User: The target is an HTH LytTR-type domain-containing protein from Butyricicoccus pullicaecorum, possibly just one domain of it, and the binder is a 124-residue nanobody.

Target sequence: MKVLQKRIPAEAEEYAVLHLHAQDVATDRLVRYLEQEYFRAVRLLCRKGDQTVPVDCENVCCIETEGEVLRVCTMDDVLTLPERLYQVQRLLPQSFVQAARGVLVNLDRIECFEPLPNGLIRARLANQEYVYISRKYARELRERLKEGTL

Starting nanobody: QVQLQESGGGLVQTGGSLRLSCKASGRTSSIYSVAWSRQAPGKQREFVASIWLSLGFIYYSGSVKGRFTVSRDNAKETVYLQMNDLKPEDSAVYYCAASSRNKFPLKVERYDYWGRGTQVTVSS

Predicted starting complex, target first:
């Protein structure tokens, strides 16, 4: 694919125009990657045992505090990250929102929200796991859903 | 058991506005979520916006953020899509969809009932 680049003034809004023969799963991923600006996010240097595993944020479904480390659940794996949640949150794309104390979820990896009997809400993720939305964070979640997933 | 009818499509110039309506009939008490999707020629169906009627959650896709607004009129069994600052890229057939389960799906393929669609054409 031929890619054209043009420098624009800092005050101008950046945008992309994709000239595609067809729209399919692969090109939808590209559009999503640009819309969410995943290319600006750093890779998370996660661990699995003694190995360092670099992870692209677009493949992360949720991140939660587990003792002194973070548990990073991806589409394929469960990894750890020896960082504080608030520090990692600053590096994440706009698609990440807080779902509960110590829990971040990637809105791009949510398939459905479902109600629970006690008025709580759970989210079913693309990796088939669930994240439970606490009442404290449900209001912020509503506002982030209205904004779309930048 | 549920029928959905979209209306309000048409031709509009770039920068213009349209308001789509989705009127539900039949067993409307079984409708929990309503979504708008769109499909342009040669493209896959794209999620636009949705509303979870019981809990009032609203979701917009990034491509329409800040330009489109979902609202409802319970007395008329109608959900609206107000489309402002329209662009040629917004040209598509717009579909209304509904879920008969108390869920808020964020993917088009998870909705149970579908309308016939209404054409929106944005000229430059």
């Amino acid at each position: 694919m031929k890619v054209l680049q043009k420098r624009i003034p800092a005050e101008a809004e950046e945008y992309a125009v994709l000239h595609l023969h067809a729209q399919d799963v692969a090109t939808d991923r590209l559009v999503r990657y640009l819309e969410q600006e995943y290319f600006r996010a750093v890779r998370l240097l996660c661990r699995k045992g003694d190995q360092t595993v670099p992870v692209d944020c677009e493949n992360v479904c949720c991140i939660e505090t587990e003792g002194e480390v973070l548990r990073v659940c991806t589409m394929d794996d469960v990894l750890t990250l020896p960082e504080r949640l608030y520090q990692v949150q600053r590096l994440l794309p706009q698609s990440f929102v807080q779902a509960a104390r110590g829990v971040l979820v990637n809105l791009d990896r949510i398939e459905c929200f479902e109600p629970l009997p006690n008025g709580l809400i759970r989210a079913r993720l693309a990796n088939q796991e669930y994240v439970y939305i606490s009442r404290k964070y449900a209001r912020e979640l509503r506002e982030r859903l209205k904004e779309g997933t930048l | 058991q549920v029928q959905l009818q979209e209306s309000g499509g048409g031709l509009v110039q770039t920068g213009g506005s349209l308001r789509l309506s989705c009127k539900a009939s039949g067993r409307t008490s079984s409708i929990y979520s309503v979504a708008w999707s769109r499909q342009a020629p040669g493209k896959q169906r794209e999620f636009v916006a949705s509303i979870w009627l019981s809990l009032g959650f609203i979701y917009y896709s990034g491509s329409v953020k800040g330009r489109f607004t979902v609202s409802r009129d319970n007395a008329k069994e109608t959900v609206y899509l107000q489309m402002n600052d329209l662009k040629p890229e917004d040209s598509a057939v717009y579909y209304c969809a509904a879920s008969s389960r108390n869920k808020f799906p964020l993917k088009v393929e998870r909705y149970d009932y579908w309308g016939r669609g209404t054409q929106v054409t944005v000229s430059s």

Where does the nanobody sit?

Reply: Numbering each chain sequentially, its CDR3 lies along the target strand running from E111 to P115, with backbone hydrogen bonds to E111 and F113. CDR2 and the adjoining framework reach the target's I121 and a helix carrying R142, L145 and K146. All structures and binding effects here are computed and would need checking by experiment.

User: In CDR3, F104 rests against the target's F113 and shares a backbone hydrogen bond with it. If the F104→V mutant were made, would it lose grip on the target?

Reply: Yes, its predicted grip loosens greatly, and no reliable pose emerges. Valine has the same backbone groups but is much shorter, so the likely loss is the ring's contact with the target's F113.

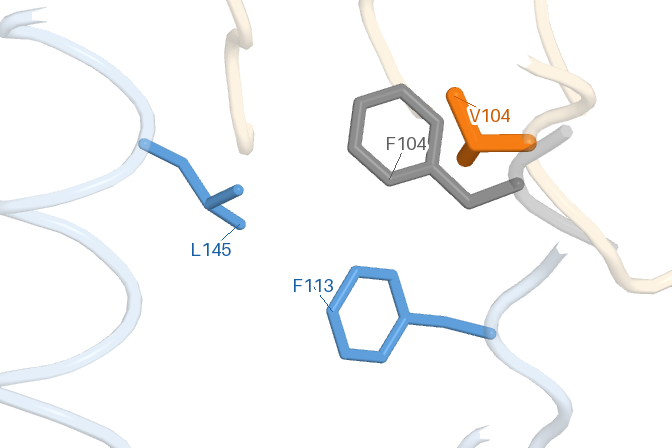
F104→V overlaid on the earlier pose near target F113 and L145, with the old side chain gray, the new one orange and target residues blue. The close-ups each come from a single predicted structure, whose polar contacts are dashed; the text goes by what most predictions agree on, which may be fewer bonds.

User: N102, also in CDR3, touches the target's P115. Up, down, or flat: binding after N102→T?

Reply: Sharply down in the prediction, with no convincing placement on the target. Threonine branches close to the backbone and lacks asparagine's amide, and either difference could disturb the loop here.

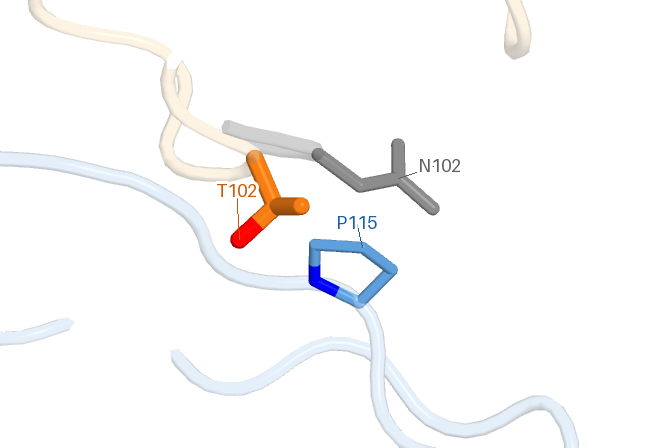
N102→T beside the target's P115.

User: CDR3's K103 lies against the target's E114, close to the like charge of target R124. Suppose I say K103→R would impair recognition. True?

Reply: Not true; predicted recognition stays about steady. Arginine still meets the target's E114 and adds C112, which the nanobody's P105 now contacts too. These additions bring no clear benefit, so the starting nanobody remains the best design so far.

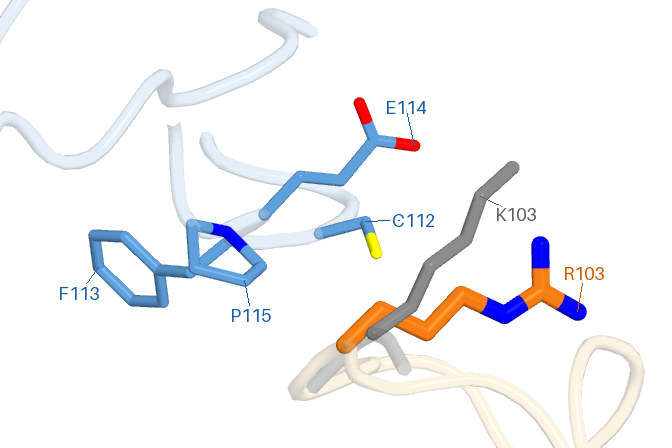
K103→R with target C112, F113, E114 and P115.

User: L106 in CDR3 nestles against the target's I110 and F113, and its backbone hydrogen-bonds to target E111. Would L106→I loosen the hold?

Reply: Yes, the modelled hold is far weaker, and the pose becomes uncertain. The two residues are equal in size, but isoleucine branches nearer the backbone. That suggests this hydrophobic patch is selective about shape.

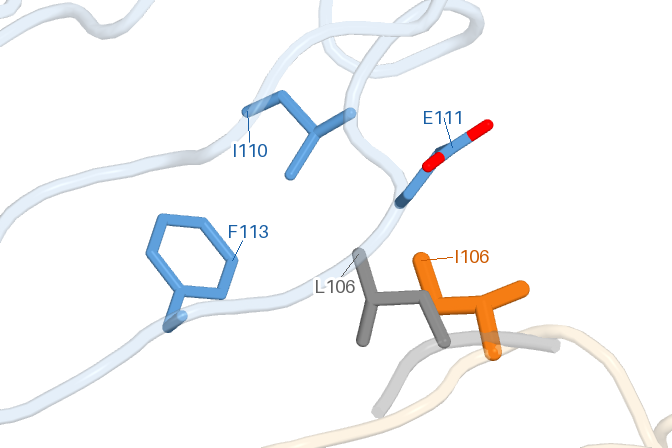
L106→I overlaid on the earlier pose, with target I110, E111 and F113.

User: Over in CDR2, L55 touches the target's I121. Does binding go up, go down or stay flat with L55→W?

Reply: Predicted binding drops steeply, leaving no trustworthy pose. Tryptophan is hydrophobic too, but its large, rigid ring system may not fit where leucine does.

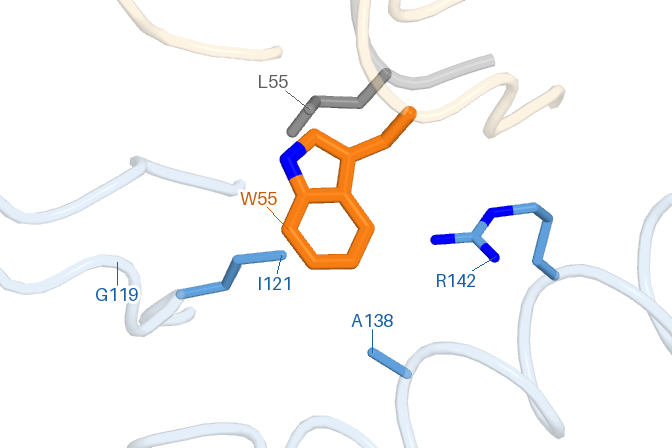
L55→W with target G119, I121, A138 and R142.

User: R110 in CDR3 forms a salt bridge with the target's E111 and sits near target R124. Is it true that R110→L would impair recognition?

Reply: Not true; recognition is predicted to improve, and this becomes the best design so far. The salt bridge goes, but leucine lies against the target's E111, and the positive charge near target R124 is removed. An exposed salt bridge can be worth little, so relief from repulsion plausibly outweighs its loss.

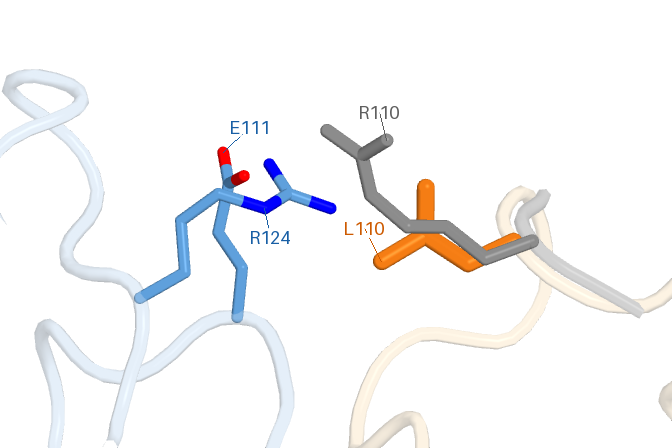
R110→L with target E111 and R124.

User: Now the nanobody carries L110. Its S99, in CDR3, has no consistent contact with the target. Would adding S99→T cost it grip?

Reply: Yes, a great deal by the prediction, which finds no dependable pose. The contacts don't explain this, though the extra methyl group might disturb how CDR3 folds.

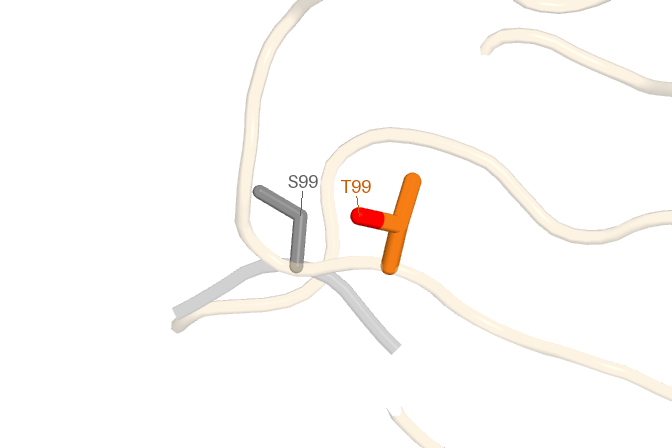
S99→T, with no target residue close enough to draw.

User: Back to F104, with its ring and backbone both engaging the target's F113. Up, down, or flat for F104→Y?

Reply: Far down, as computed, and the complex has no well-defined arrangement. Tyrosine keeps the ring, so being aromatic is apparently not enough. Its hydroxyl may be crowded or lack a partner; together with valine, this points to a close fit for phenylalanine.

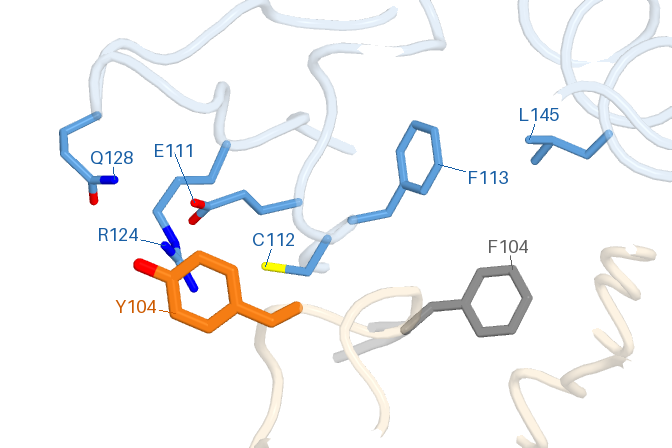
F104→Y overlaid on the earlier pose, with target E111, C112, F113, R124, Q128 and L145.

User: G56 in CDR2 only grazes the target's R142. The claim is that G56→Q would impair recognition. Does it hold?

Reply: No, expected recognition is about the same. Glutamine brushes the target's R142 and K146, while the nanobody's L55 loses contact with target I121. There seems to be room for a side chain but little for it to gain, and the mutation is not kept.

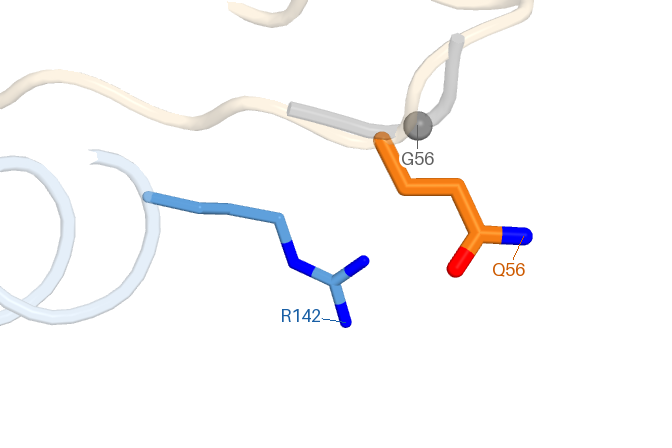
G56→Q beside the target's R142.

User: CDR3's P105 makes only glancing contact with the target's E111 and C112. Would the P105→S mutant lose grip?

Reply: Yes, its modelled grip is much looser. Serine skims the same residues, and the nanobody's L110 picks up target C112, but framework residue Y60 loses its backbone hydrogen bond to target L145. Proline may be bracing the loop between F104 and L106, which a flexible serine would do less well.

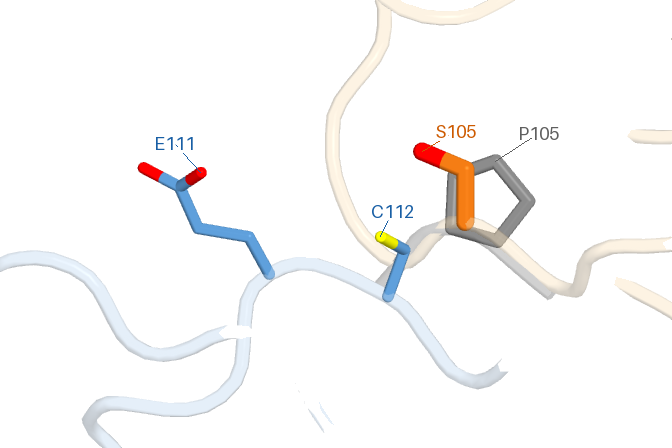
P105→S with target E111 and C112.

User: And P105→L, at that same light contact with the target's E111 and C112: up, down, or flat?

Reply: Down by a wide margin in the prediction. Leucine also just grazes those residues. The nanobody's L106 gains side-on contact with target E111, and its K107 forms a salt bridge there. However, its L110 leaves target E111, its L55 leaves target I121, and its Y60 loses the hydrogen bond to target L145. Since polar and hydrophobic replacements both fare poorly, proline's backbone constraint is probably what matters.

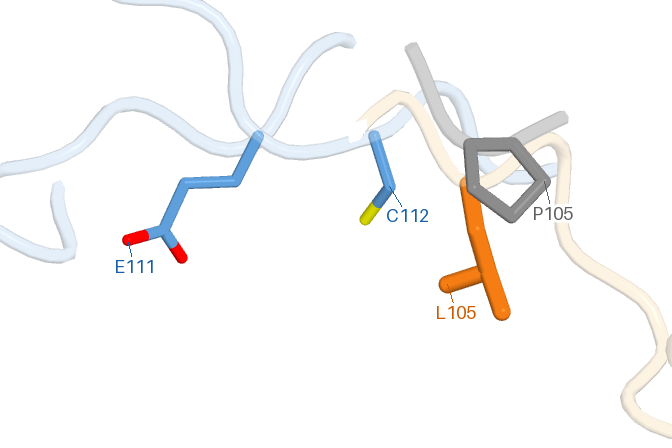
P105→L with target E111 and C112.

User: F104 sits against the target's F113. With L110 now in the nanobody, would it be true to say F104→V impairs recognition?

Reply: True, predicted recognition is severely impaired, again without a credible pose. L110 does not appear to make up for the missing ring.

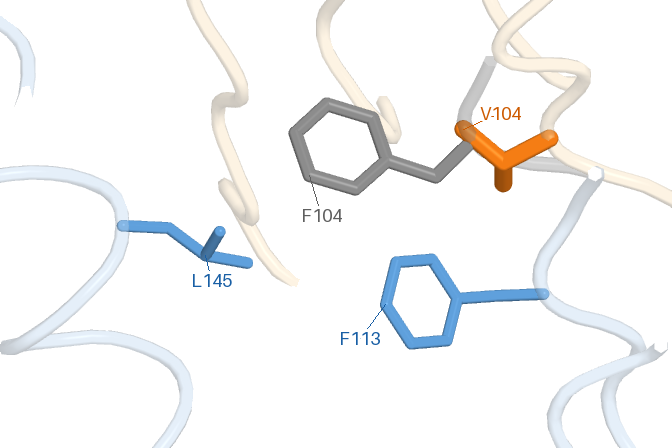
F104→V with target F113 and L145.

User: K103 still touches the target's E114, near target R124. Would K103→R loosen the grip of the L110 design?

Reply: No, the computed grip tightens, making this the best design so far. Arginine contacts the target's C112 instead of E114 and remains near R124. Across the interface, the nanobody's F57 gains target A138 and L141, and its I58 contacts target K146. Its L55 lets go of target I121, and its Y60 loses both target K146 and the hydrogen bond to L145.

The benefit may come from this resettling against the helix. The same mutation is neutral in the starting nanobody, so its value seems to depend on L110.

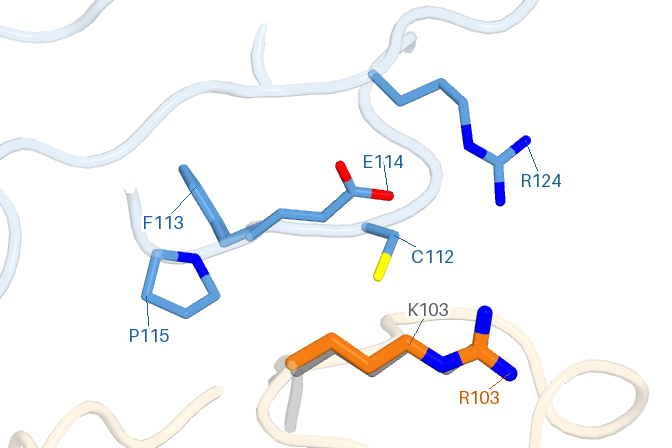
K103→R with target C112, F113, E114, P115 and R124.

User: The nanobody now has R103 and L110. Its Y59, in CDR2, leans on the target's L145. Which way does binding move after Y59→E?

Reply: Heavily down, according to the prediction, with no settled pose. Glutamate replaces a broad aromatic surface with a charge, probably a poor match for the target's hydrophobic L145.

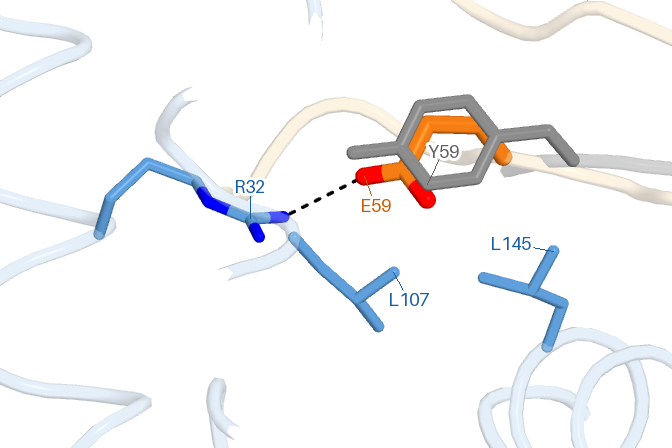
Y59→E with target R32, L107 and L145.

User: S54 in CDR2 has no lasting contact with the target. True or not: S54→A would impair recognition?

Reply: True, modelled recognition is impaired. Alanine makes no steady contact either, and the nanobody's I58 loses the target's K146. The serine hydroxyl may help shape CDR2, though the contacts don't establish that.

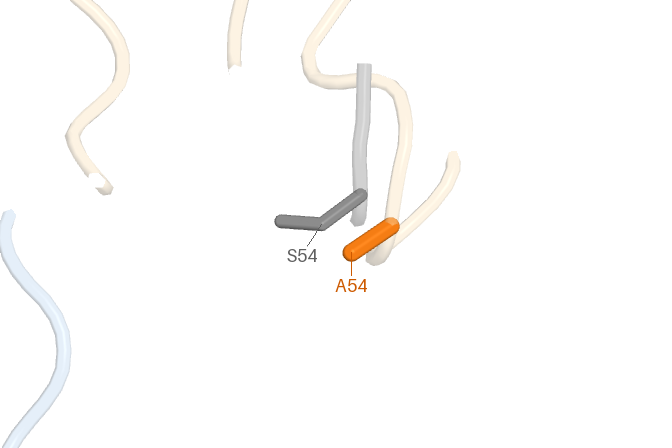
S54→A, with no target residue near enough to show.

User: V108 in CDR3 likewise makes no regular contact with the target. If V108→L were made, would the nanobody lose grip?

Reply: Yes, its expected grip loosens. Leucine finds no steady partner on the target, and the loss comes even though the nanobody's L55 regains target I121. The contacts offer no explanation.

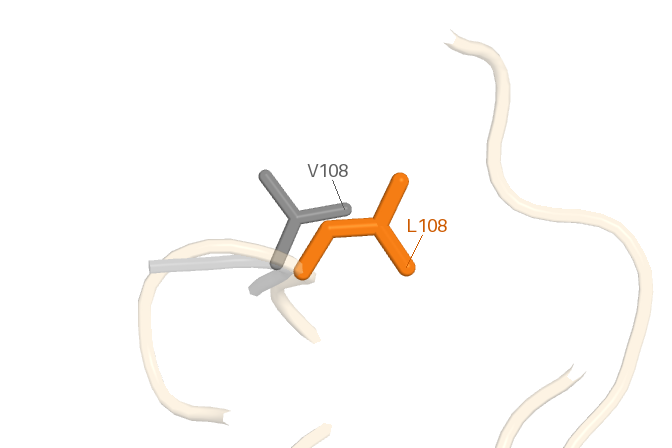
V108→L, with no target residue within drawing range.

User: Which design comes out best overall?

Reply: The one carrying R110→L and K103→R. It is predicted to bind far better than the starting nanobody, and its modelled interface is well defined.

Final nanobody: QVQLQESGGGLVQTGGSLRLSCKASGRTSSIYSVAWSRQAPGKQREFVASIWLSLGFIYYSGSVKGRFTVSRDNAKETVYLQMNDLKPEDSAVYYCAASSRNRFPLKVELYDYWGRGTQVTVSS

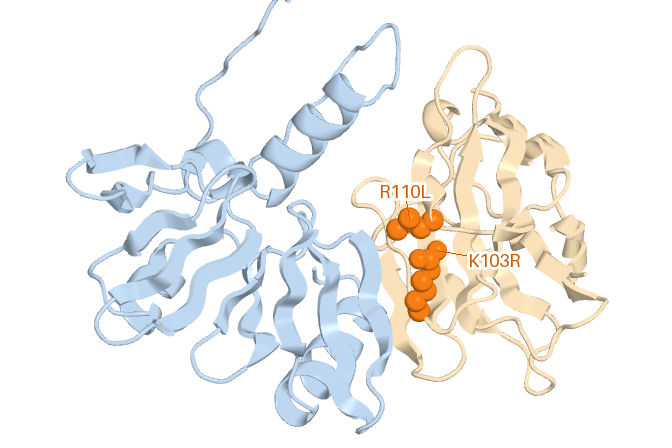
The whole final complex, with the target pale blue, the nanobody pale orange and the side chains that differ from the start as orange spheres.

User: So what does this target want from a binder?

Reply: The predictions favor a CDR3 that pairs its backbone with the target strand, with phenylalanine at 104 against target F113 and leucine at 106 against target I110 and F113. They favor proline between the two and asparagine at 102 beside target P115. At nanobody position 110, uncharged leucine does better than arginine near target R124, and with it in place, arginine beats lysine at 103.

CDR2 supplies broad hydrophobic surfaces: W52 covers the target's F113 to P115 and I121, F57 meets target I121 and the helix, and Y59 rests on target L145. The nanobody's I58 adds contact with target K146, and its framework K43 and K65 reach target Q23 and L150, respectively. Of these, only Y59 is tested by mutation.

The predictions argue against a charge like glutamate at nanobody position 59, tryptophan's bulk at 55, and even close substitutes at 102, 104 and 106. They also favor leaving the nanobody's S54, S99 and V108 alone, although none steadily touches the target.